Substitutions in a minibinder against a Saccharospirillaceae lipoprotein

The target is a lipoprotein from Saccharospirillaceae, possibly just one domain of it: MKNFMTLILCTIAFAGCANNSVKDDPLASFHASKPASILVLPVVNKSVDVMAGSSVLTTLPQLLGERGYYVFPVHTVKTLLEMEGLYEAQRVHEQPVETLASLFGADAILYVTVHSWTSKYVLIQTTTEVDLEYIITNRVGEPLYQRRQKLRYTPDSGQSNSLLDQLIVSAISAAVERADPQYIPLTREANARAFITTSNPLPPGPYSLSYEKYYATPKAD

The starting binder has 63 residues: MSSRKIIIIYISGSPISAEEAMEYVRNKLGKKIDYAIELEDEDGRISYKVMAKDGDTIYIYVR

Predicted complex (target, then binder):
């Protein structure tokens, strides 16, 4: 019992002292900014699938909102940008960051680019690939958070213990039925890996129950 | 009654394919497989998220 109490006290003291070093903080600019709101811009689509940008855009607000940020509604963003004559995501991304931030009163801006949104038939299966790049800046364009996620979904071929047997069966099945690509679930997985299940996840926002604990220091009050 | 489990496996050697990852889980854990997602981390290391039909998740990290 005495060893547990000693270890607990030492752990608390070390955590308080060591964690205040800013030289090793990969998210130092984010932590200094502490944004409360995020403007998600229309998604730049560099893939051949014309639906990729809008499809990715629809997957982002819920994740960010659940992380504790205010997210400007997608329809509101689209409407205001179009009133400014900005109909294309590439042109929106080319605007001065301060202009975009001021238009919405945003603390931070999320730039997302789709580099790949594609399916490939391998005789028996459809593999699906997404490659997404995420950049969050503050209102003056300083990068706060950057991630790139390339994921490749492969369904199990299922019923055969041999690839040759599977090729024969799937040639017949491919003439009758093909599996739909799993873009949206794969994109949701990419988003989760970019922001949640990574070594330095997106810090919680002020509407998260975790916000105060995350930013607290033992000496800060 | 079933609790969905997360199982973490580390293997060493040459990189493996998604199909090899699924076959590994099938043979070693006796699971029916749904799919695998190949995951590339920032260091370029490849790992796999293998989803079993019973809802279990198996992560395979290849060194």
């Amino acid at each position: 019992m005495k060893n547990f109490m000693t270890l607990i006290l030492c752990t608390i003291a070390f955590a308080g002292c060591a964690n205040n070093s800013v030289k090793d903080d990969p998210l130092a600019s984010f932590h200094a900014s502490k944004p409360a709101s995020i403007l998600v811009l229309p998604v730049v689509n560099k893939s051949v699938d014309v639906m990729a940008g809008s499809s990715v855009l629809t997957t982002l607000p819920q994740l960010l909102g659940e992380r504790g940020y205010y997210v400007f509604p997608v329809h509101t963003v689209k409407t205001l940008l179009e009133m400014e004559g900005l109909y294309e995501a590439q042109r929106v991304h080319e605007q001065p960051v301060e202009t975009l931030a001021s238009l919405f009163g945003a603390d931070a801006i999320l730039y997302v680019t789709v580099h790949s949104w594609t399916s490939k038939y391998v005789l028996i299966q459809t593999t699906t690939e997404v490659d997404l790049e995420y950049i969050i800046t503050n209102r003056v364009g300083e990068p706060l958070y950057q991630r790139r996620q390339k994921l490749r979904y492969t369904p199990d071929s299922g019923q055969s213990n041999s690839l040759l047997d599977q090729l024969i069966v799937s040639a017949i099945s491919a003439a009758v039925e093909r599996a739909d690509p799993q873009y949206i679930p794969l994109t949701r997985e990419a988003n989760a890996r970019a922001f949640i299940t990574t070594s330095n996840p997106l810090p919680p926002g002020p509407y998260s129950l975790s916000y105060e604990k995350y930013y607290a220091t033992p000496k800060a009050d | 009654m079933s609790s969905r489990k997360i199982i973490i496996i580390y293997i060493s050697g040459s990189p493996i394919s998604a199909e090899e990852a699924m076959e590994y889980v099938r043979n070693k854990l006796g699971k029916k497989i749904d799919y695998a997602i190949e995951l590339e981390d920032e260091d370029g290391r490849i790992s796999y998220k293998v989803m079993a039909k019973d809802g279990d998740t198996i992560y395979i990290y290849v060194r």

The site centers on a target strand running from K150 to P155, followed by D156 in a loop. Nearby are the target's helical residues L186, E189 and R193, and a loop carrying T198 and S199. The binder lays its second strand alongside the target strand, with backbone hydrogen bonds from D34, A36 and E38 to target D156, T154 and R152, respectively. Its first helix adds contacts through A18, M22 and R26.

Every structure and outcome here comes from prediction, and none from a binding experiment. Each candidate is made from the working design, the best so far, and compared with it.

Q: What does K49H do to the starting design?

A: Predicted affinity falls. K49, on the binder's third strand, lies against target E189 and forms a salt bridge with it. Histidine is shorter and mostly uncharged, so it probably cannot replace that pairing, although the modelled complex is too uncertain to show where it goes. The starting design stays.

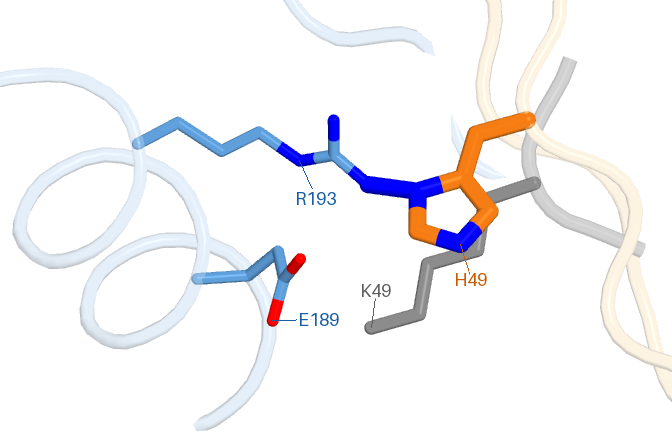
K49H near target E189 and R193, with the old side chain in gray, the new one in orange and target residues in blue. These views use one predicted model apiece and draw its polar contacts as dashes; the text follows the consensus of the predictions, so the two can differ.

Q: What about I33Y, I37M and E42R together?

A: The candidate has lower predicted affinity and no reliable placement on the target. Beforehand, binder I33 touches target D156, I37 nestles against L151 and L186, and E42 only grazes R147. A bulky tyrosine, a flexible methionine or a reversed charge could each be responsible. None is kept.

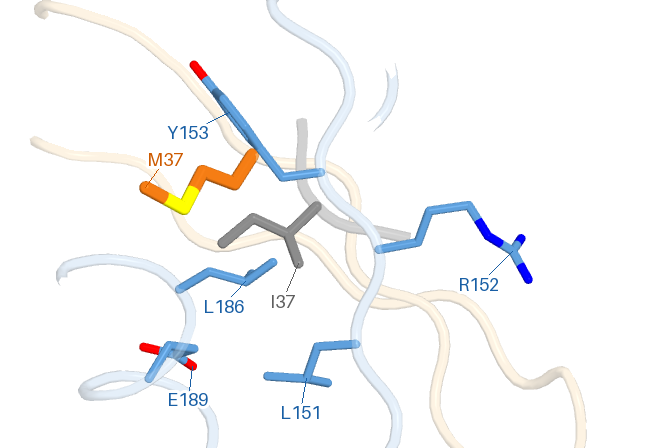
I37M with target L151, R152, Y153, L186 and E189.

Q: How does L39F fare, on the binder's second strand?

A: Predicted affinity rises sharply. Phenylalanine touches the same target residues as leucine, L151 and R193, but its broad, flat ring plausibly covers the leucine and the long arginine side chain better. Other contacts appear too: binder I37 reaches target E189, and binder E42 hydrogen bonds to T198 and the backbone of S199. This becomes the working design.

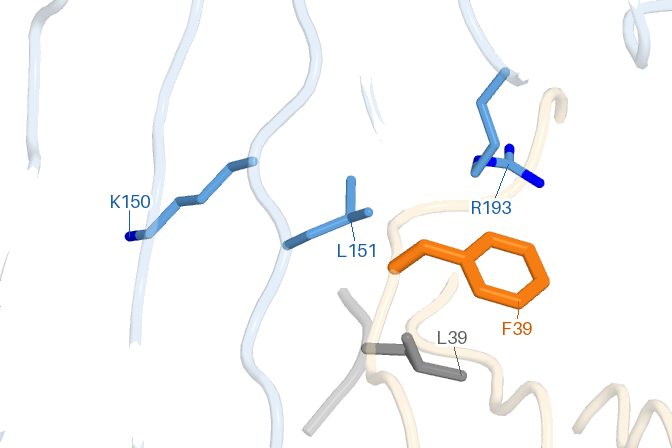
L39F with target K150, L151 and R193.

Q: What happens with I8F, M22R and I37A?

A: There is a large fall in predicted affinity, and the binder's position becomes uncertain. Binder M22 had rested on target T154, P155 and D156, and I37 on L151, L186 and E189. Arginine brings charge to the first patch, while alanine is probably too small for the second. I8, on the first strand, has no lasting target contact, but a ring there might disturb the fold. The causes cannot be separated, and all three are dropped.

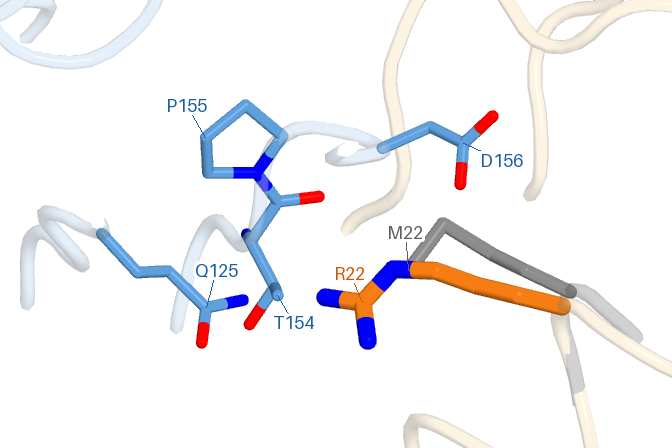
M22R, laid onto the earlier design's pose, with target Q125, T154, P155 and D156.

Q: And D34A, at the start of the second strand?

A: Predicted affinity rises. Both residues make the same backbone hydrogen bond to target D156, so the contacts do not explain the gain. One possibility is that removing a negative charge eases repulsion from D156. The working design takes on A34.

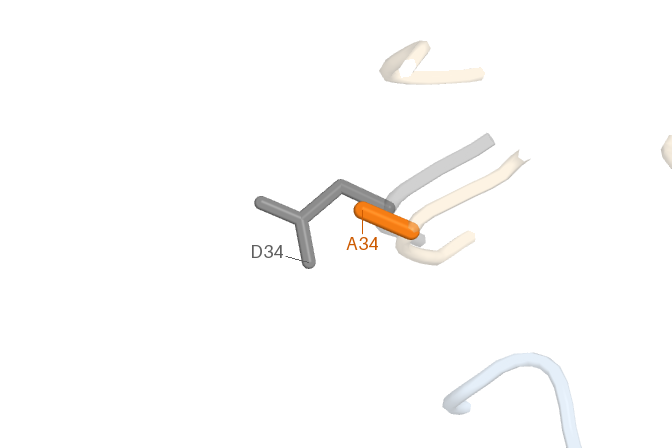
D34A, with no target residue close enough to be drawn.

Q: What comes of Y35W, one position along?

A: Predicted affinity holds about steady. Tryptophan leans on target Y153 as tyrosine does, and binder I37 now touches Y153 as well. Either aromatic seems adequate here, and Y35 stays.

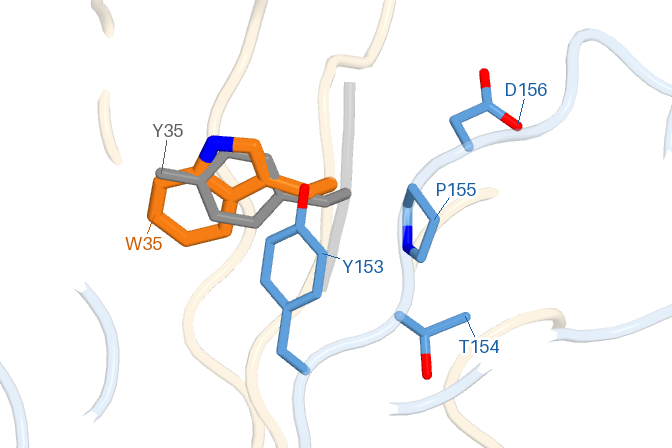
Y35W with target Y153, T154, P155 and D156.

Q: What is the effect of E42D, in the loop after that strand?

A: There is little change in predicted affinity. The shorter acid still hydrogen bonds to target T198 and S199, including the S199 backbone. It gives up some packing against S199, and binder R26 loses touch with target Q159, at no evident cost. The working design keeps E42.

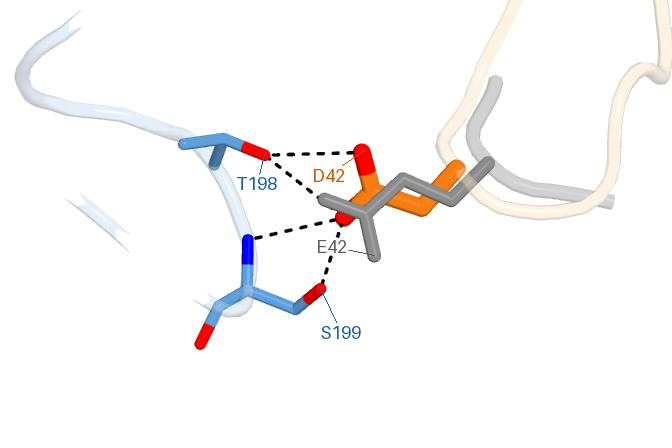
E42D with target T198 and S199.

Q: How do I33V, Y35W and E42D behave in combination?

A: Again, predicted affinity is essentially level. Binder V33 still touches target D156, W35 and I37 meet Y153, and D42 bonds to T198 and S199. Each substitution preserves the character of its side chain, which may be why the set is tolerated. It is not carried forward.

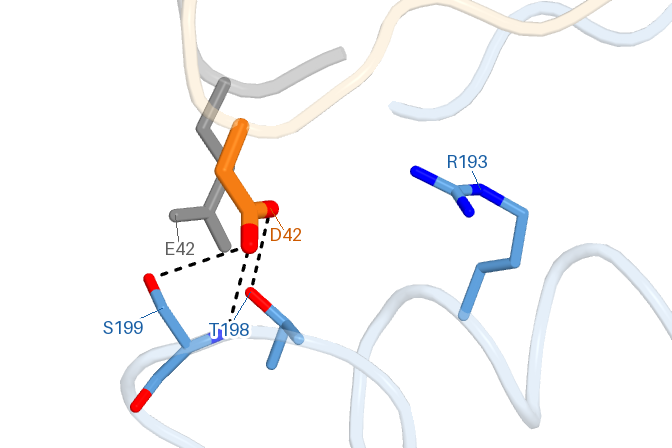
E42D with target R193, T198 and S199.

Q: What does R4H do, on the binder's first strand?

A: It leaves predicted affinity about where it was. Neither arginine nor histidine makes a persistent contact with the target, so the interface has little to gain or lose. R4 remains.

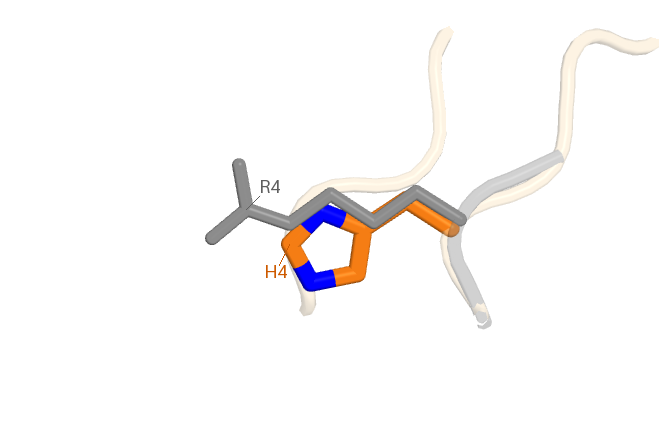
R4H, with no target residue close enough to be drawn.

Q: What follows from A34T, E38T and F39L?

A: Predicted affinity falls. Binder T34 keeps the backbone bond to target D156. T38 keeps its backbone bond to R152, but trades the salt bridge for a neutral hydrogen bond. L39 still touches L151 and R193, while binder E42 loses its bonds to T198 and S199. Binder E40 gains a backbone bond and a salt bridge with target K150, apparently without making up the difference.

Undoing L39F is a likely contributor, given its earlier effect, though the threonines may matter too. The working design is unchanged.

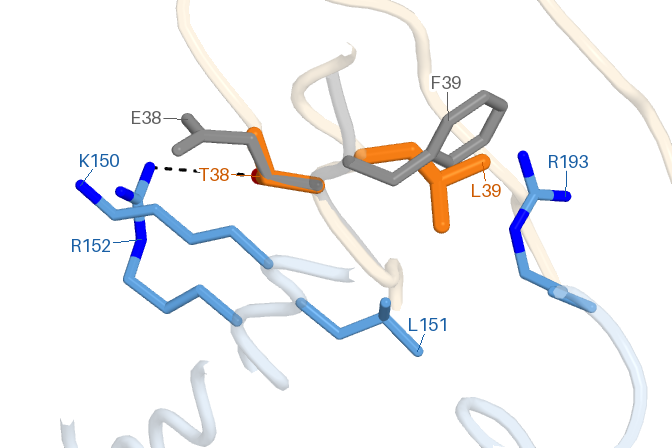
E38T and F39L, with the old binder laid onto the new pose, beside target K150, L151, R152 and R193.

Q: What about E38Q, D41Y and E42Q?

A: Removing these three acids lowers predicted affinity. Binder Q38 retains only the backbone bond to target R152, losing the salt bridge and packing. Q42 leaves T198 and S199 to lie against R148. There are gains: Y41 hydrogen bonds to target R193, which D41 only brushed, F39 reaches E189, and E40 pairs with the K150 backbone. The lost acidic contacts may outweigh these, but no substitution is isolated, and none is retained.

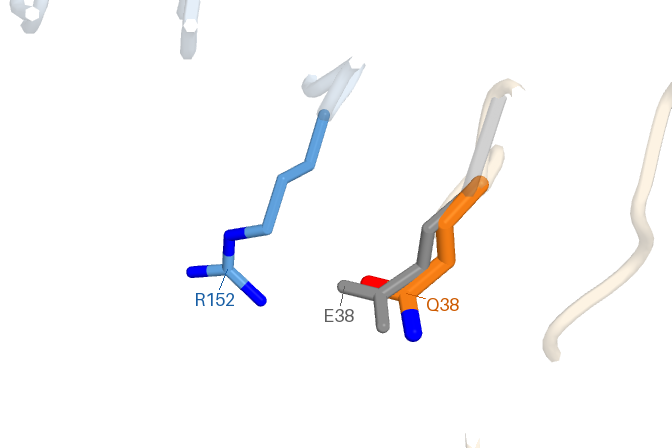
E38Q with target R152.

Q: What happens when M1S and I9P accompany E42D?

A: Predicted affinity rises. Binder position 1, at the chain's tip, and position 9, on the first strand, have no regular target contact before or after. D42 preserves the hydrogen bonds to target T198 and S199. Since E42D alone made little difference, the gain may involve the other substitutions or the combination, but the contacts offer no explanation. All three enter the working design.

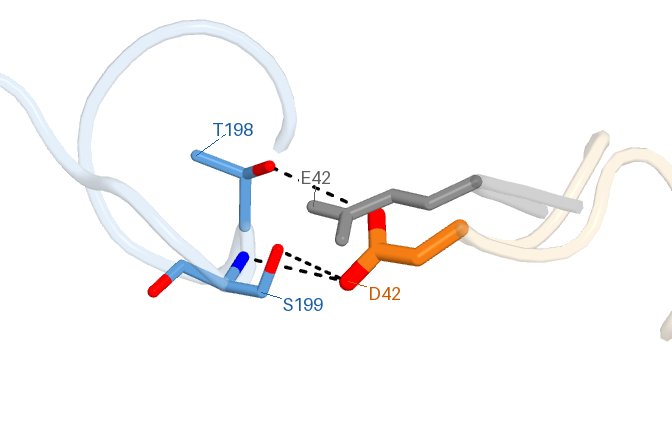
E42D with target T198 and S199.

Q: How does F39I compare?

A: Predicted affinity drops. Isoleucine still meets target L151 and R193, but like leucine it is smaller than phenylalanine and probably covers them less well. Binder D42 loses a hydrogen bond to target S199 and gains one to the R148 backbone, while E40 picks up the backbone bond to K150. F39 stays.

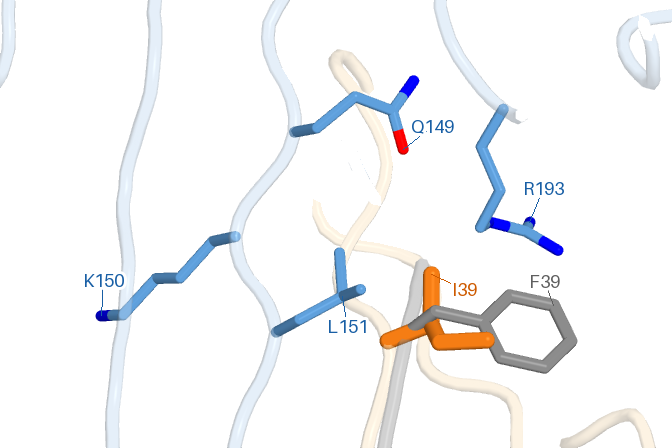
F39I with target Q149, K150, L151 and R193.

Q: And R4N?

A: Predicted affinity hardly moves. Binder position 4 again stays out of the interface, and a new hydrogen bond elsewhere, from binder K53 to target Q159, brings no clear benefit. The substitution is set aside.

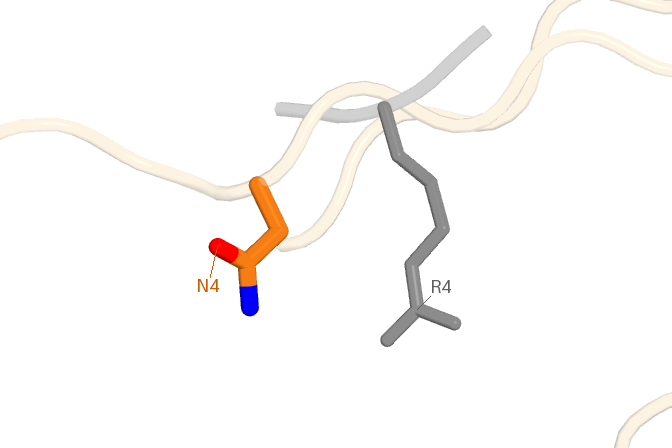
R4N, with the old binder laid onto the new pose and no target residue close enough to be drawn.

Q: What do Y35M, E38W and F39Q do together?

A: Predicted affinity falls steeply. Binder M35 still touches target Y153, though without an aromatic ring. W38 lies against K150 and R152 and keeps the backbone bond, but cannot form the salt bridge. Q39 puts a polar amide against L151 and R193, and binder M22 loses contact with T154. Most partners are the same, so poorer chemical matching is a likely cause, though each substitution's share is unknown. The working design stands.

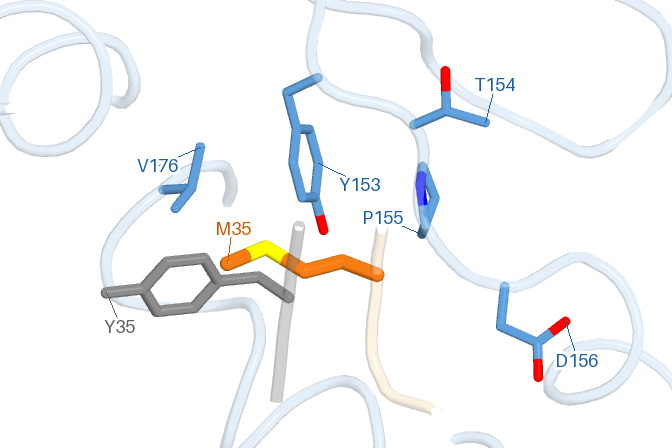
Y35M with target Y153, T154, P155, D156 and V176.

The best design overall carries M1S, I9P, D34A, L39F and E42D: SSSRKIIIPYISGSPISAEEAMEYVRNKLGKKIAYAIEFEDDDGRISYKVMAKDGDTIYIYVR

Its predicted affinity is far above that of the starting design, and its interface is modelled with confidence.

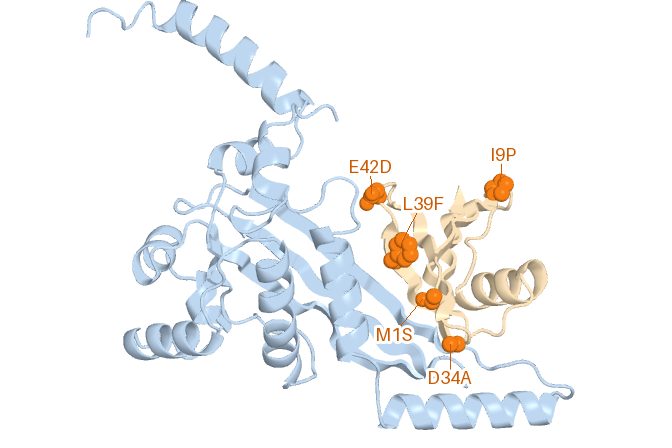
The final complex, with the target in pale blue, the binder in pale orange and side chains that differ from the start as orange spheres.

The predictions favor a binder strand that pairs with the target's backbone through positions 34, 36 and 38. The clearest side chain preferences, each tested alone, are phenylalanine over leucine or isoleucine at 39, against target L151 and R193; lysine over histidine at 49, opposite E189; and alanine over aspartate at 34. Tyrosine and tryptophan serve equally at 35 against target Y153, as do glutamate and aspartate at 42 beside T198 and S199.

Less directly, they favor keeping glutamate at 38 for target R152, isoleucine at 37 for L151 and L186, and methionine at 22 over T154 to D156, since these were replaced only in combinations. The binder's R26 salt bridge to D156 is present in the final design but untested. The changes to avoid are those that shrink the side chain at 39 or make it polar, or that give up the salt bridges at 38 and 49. New contacts elsewhere, such as the backbone bond to target K150, do not make up for such losses in these predictions.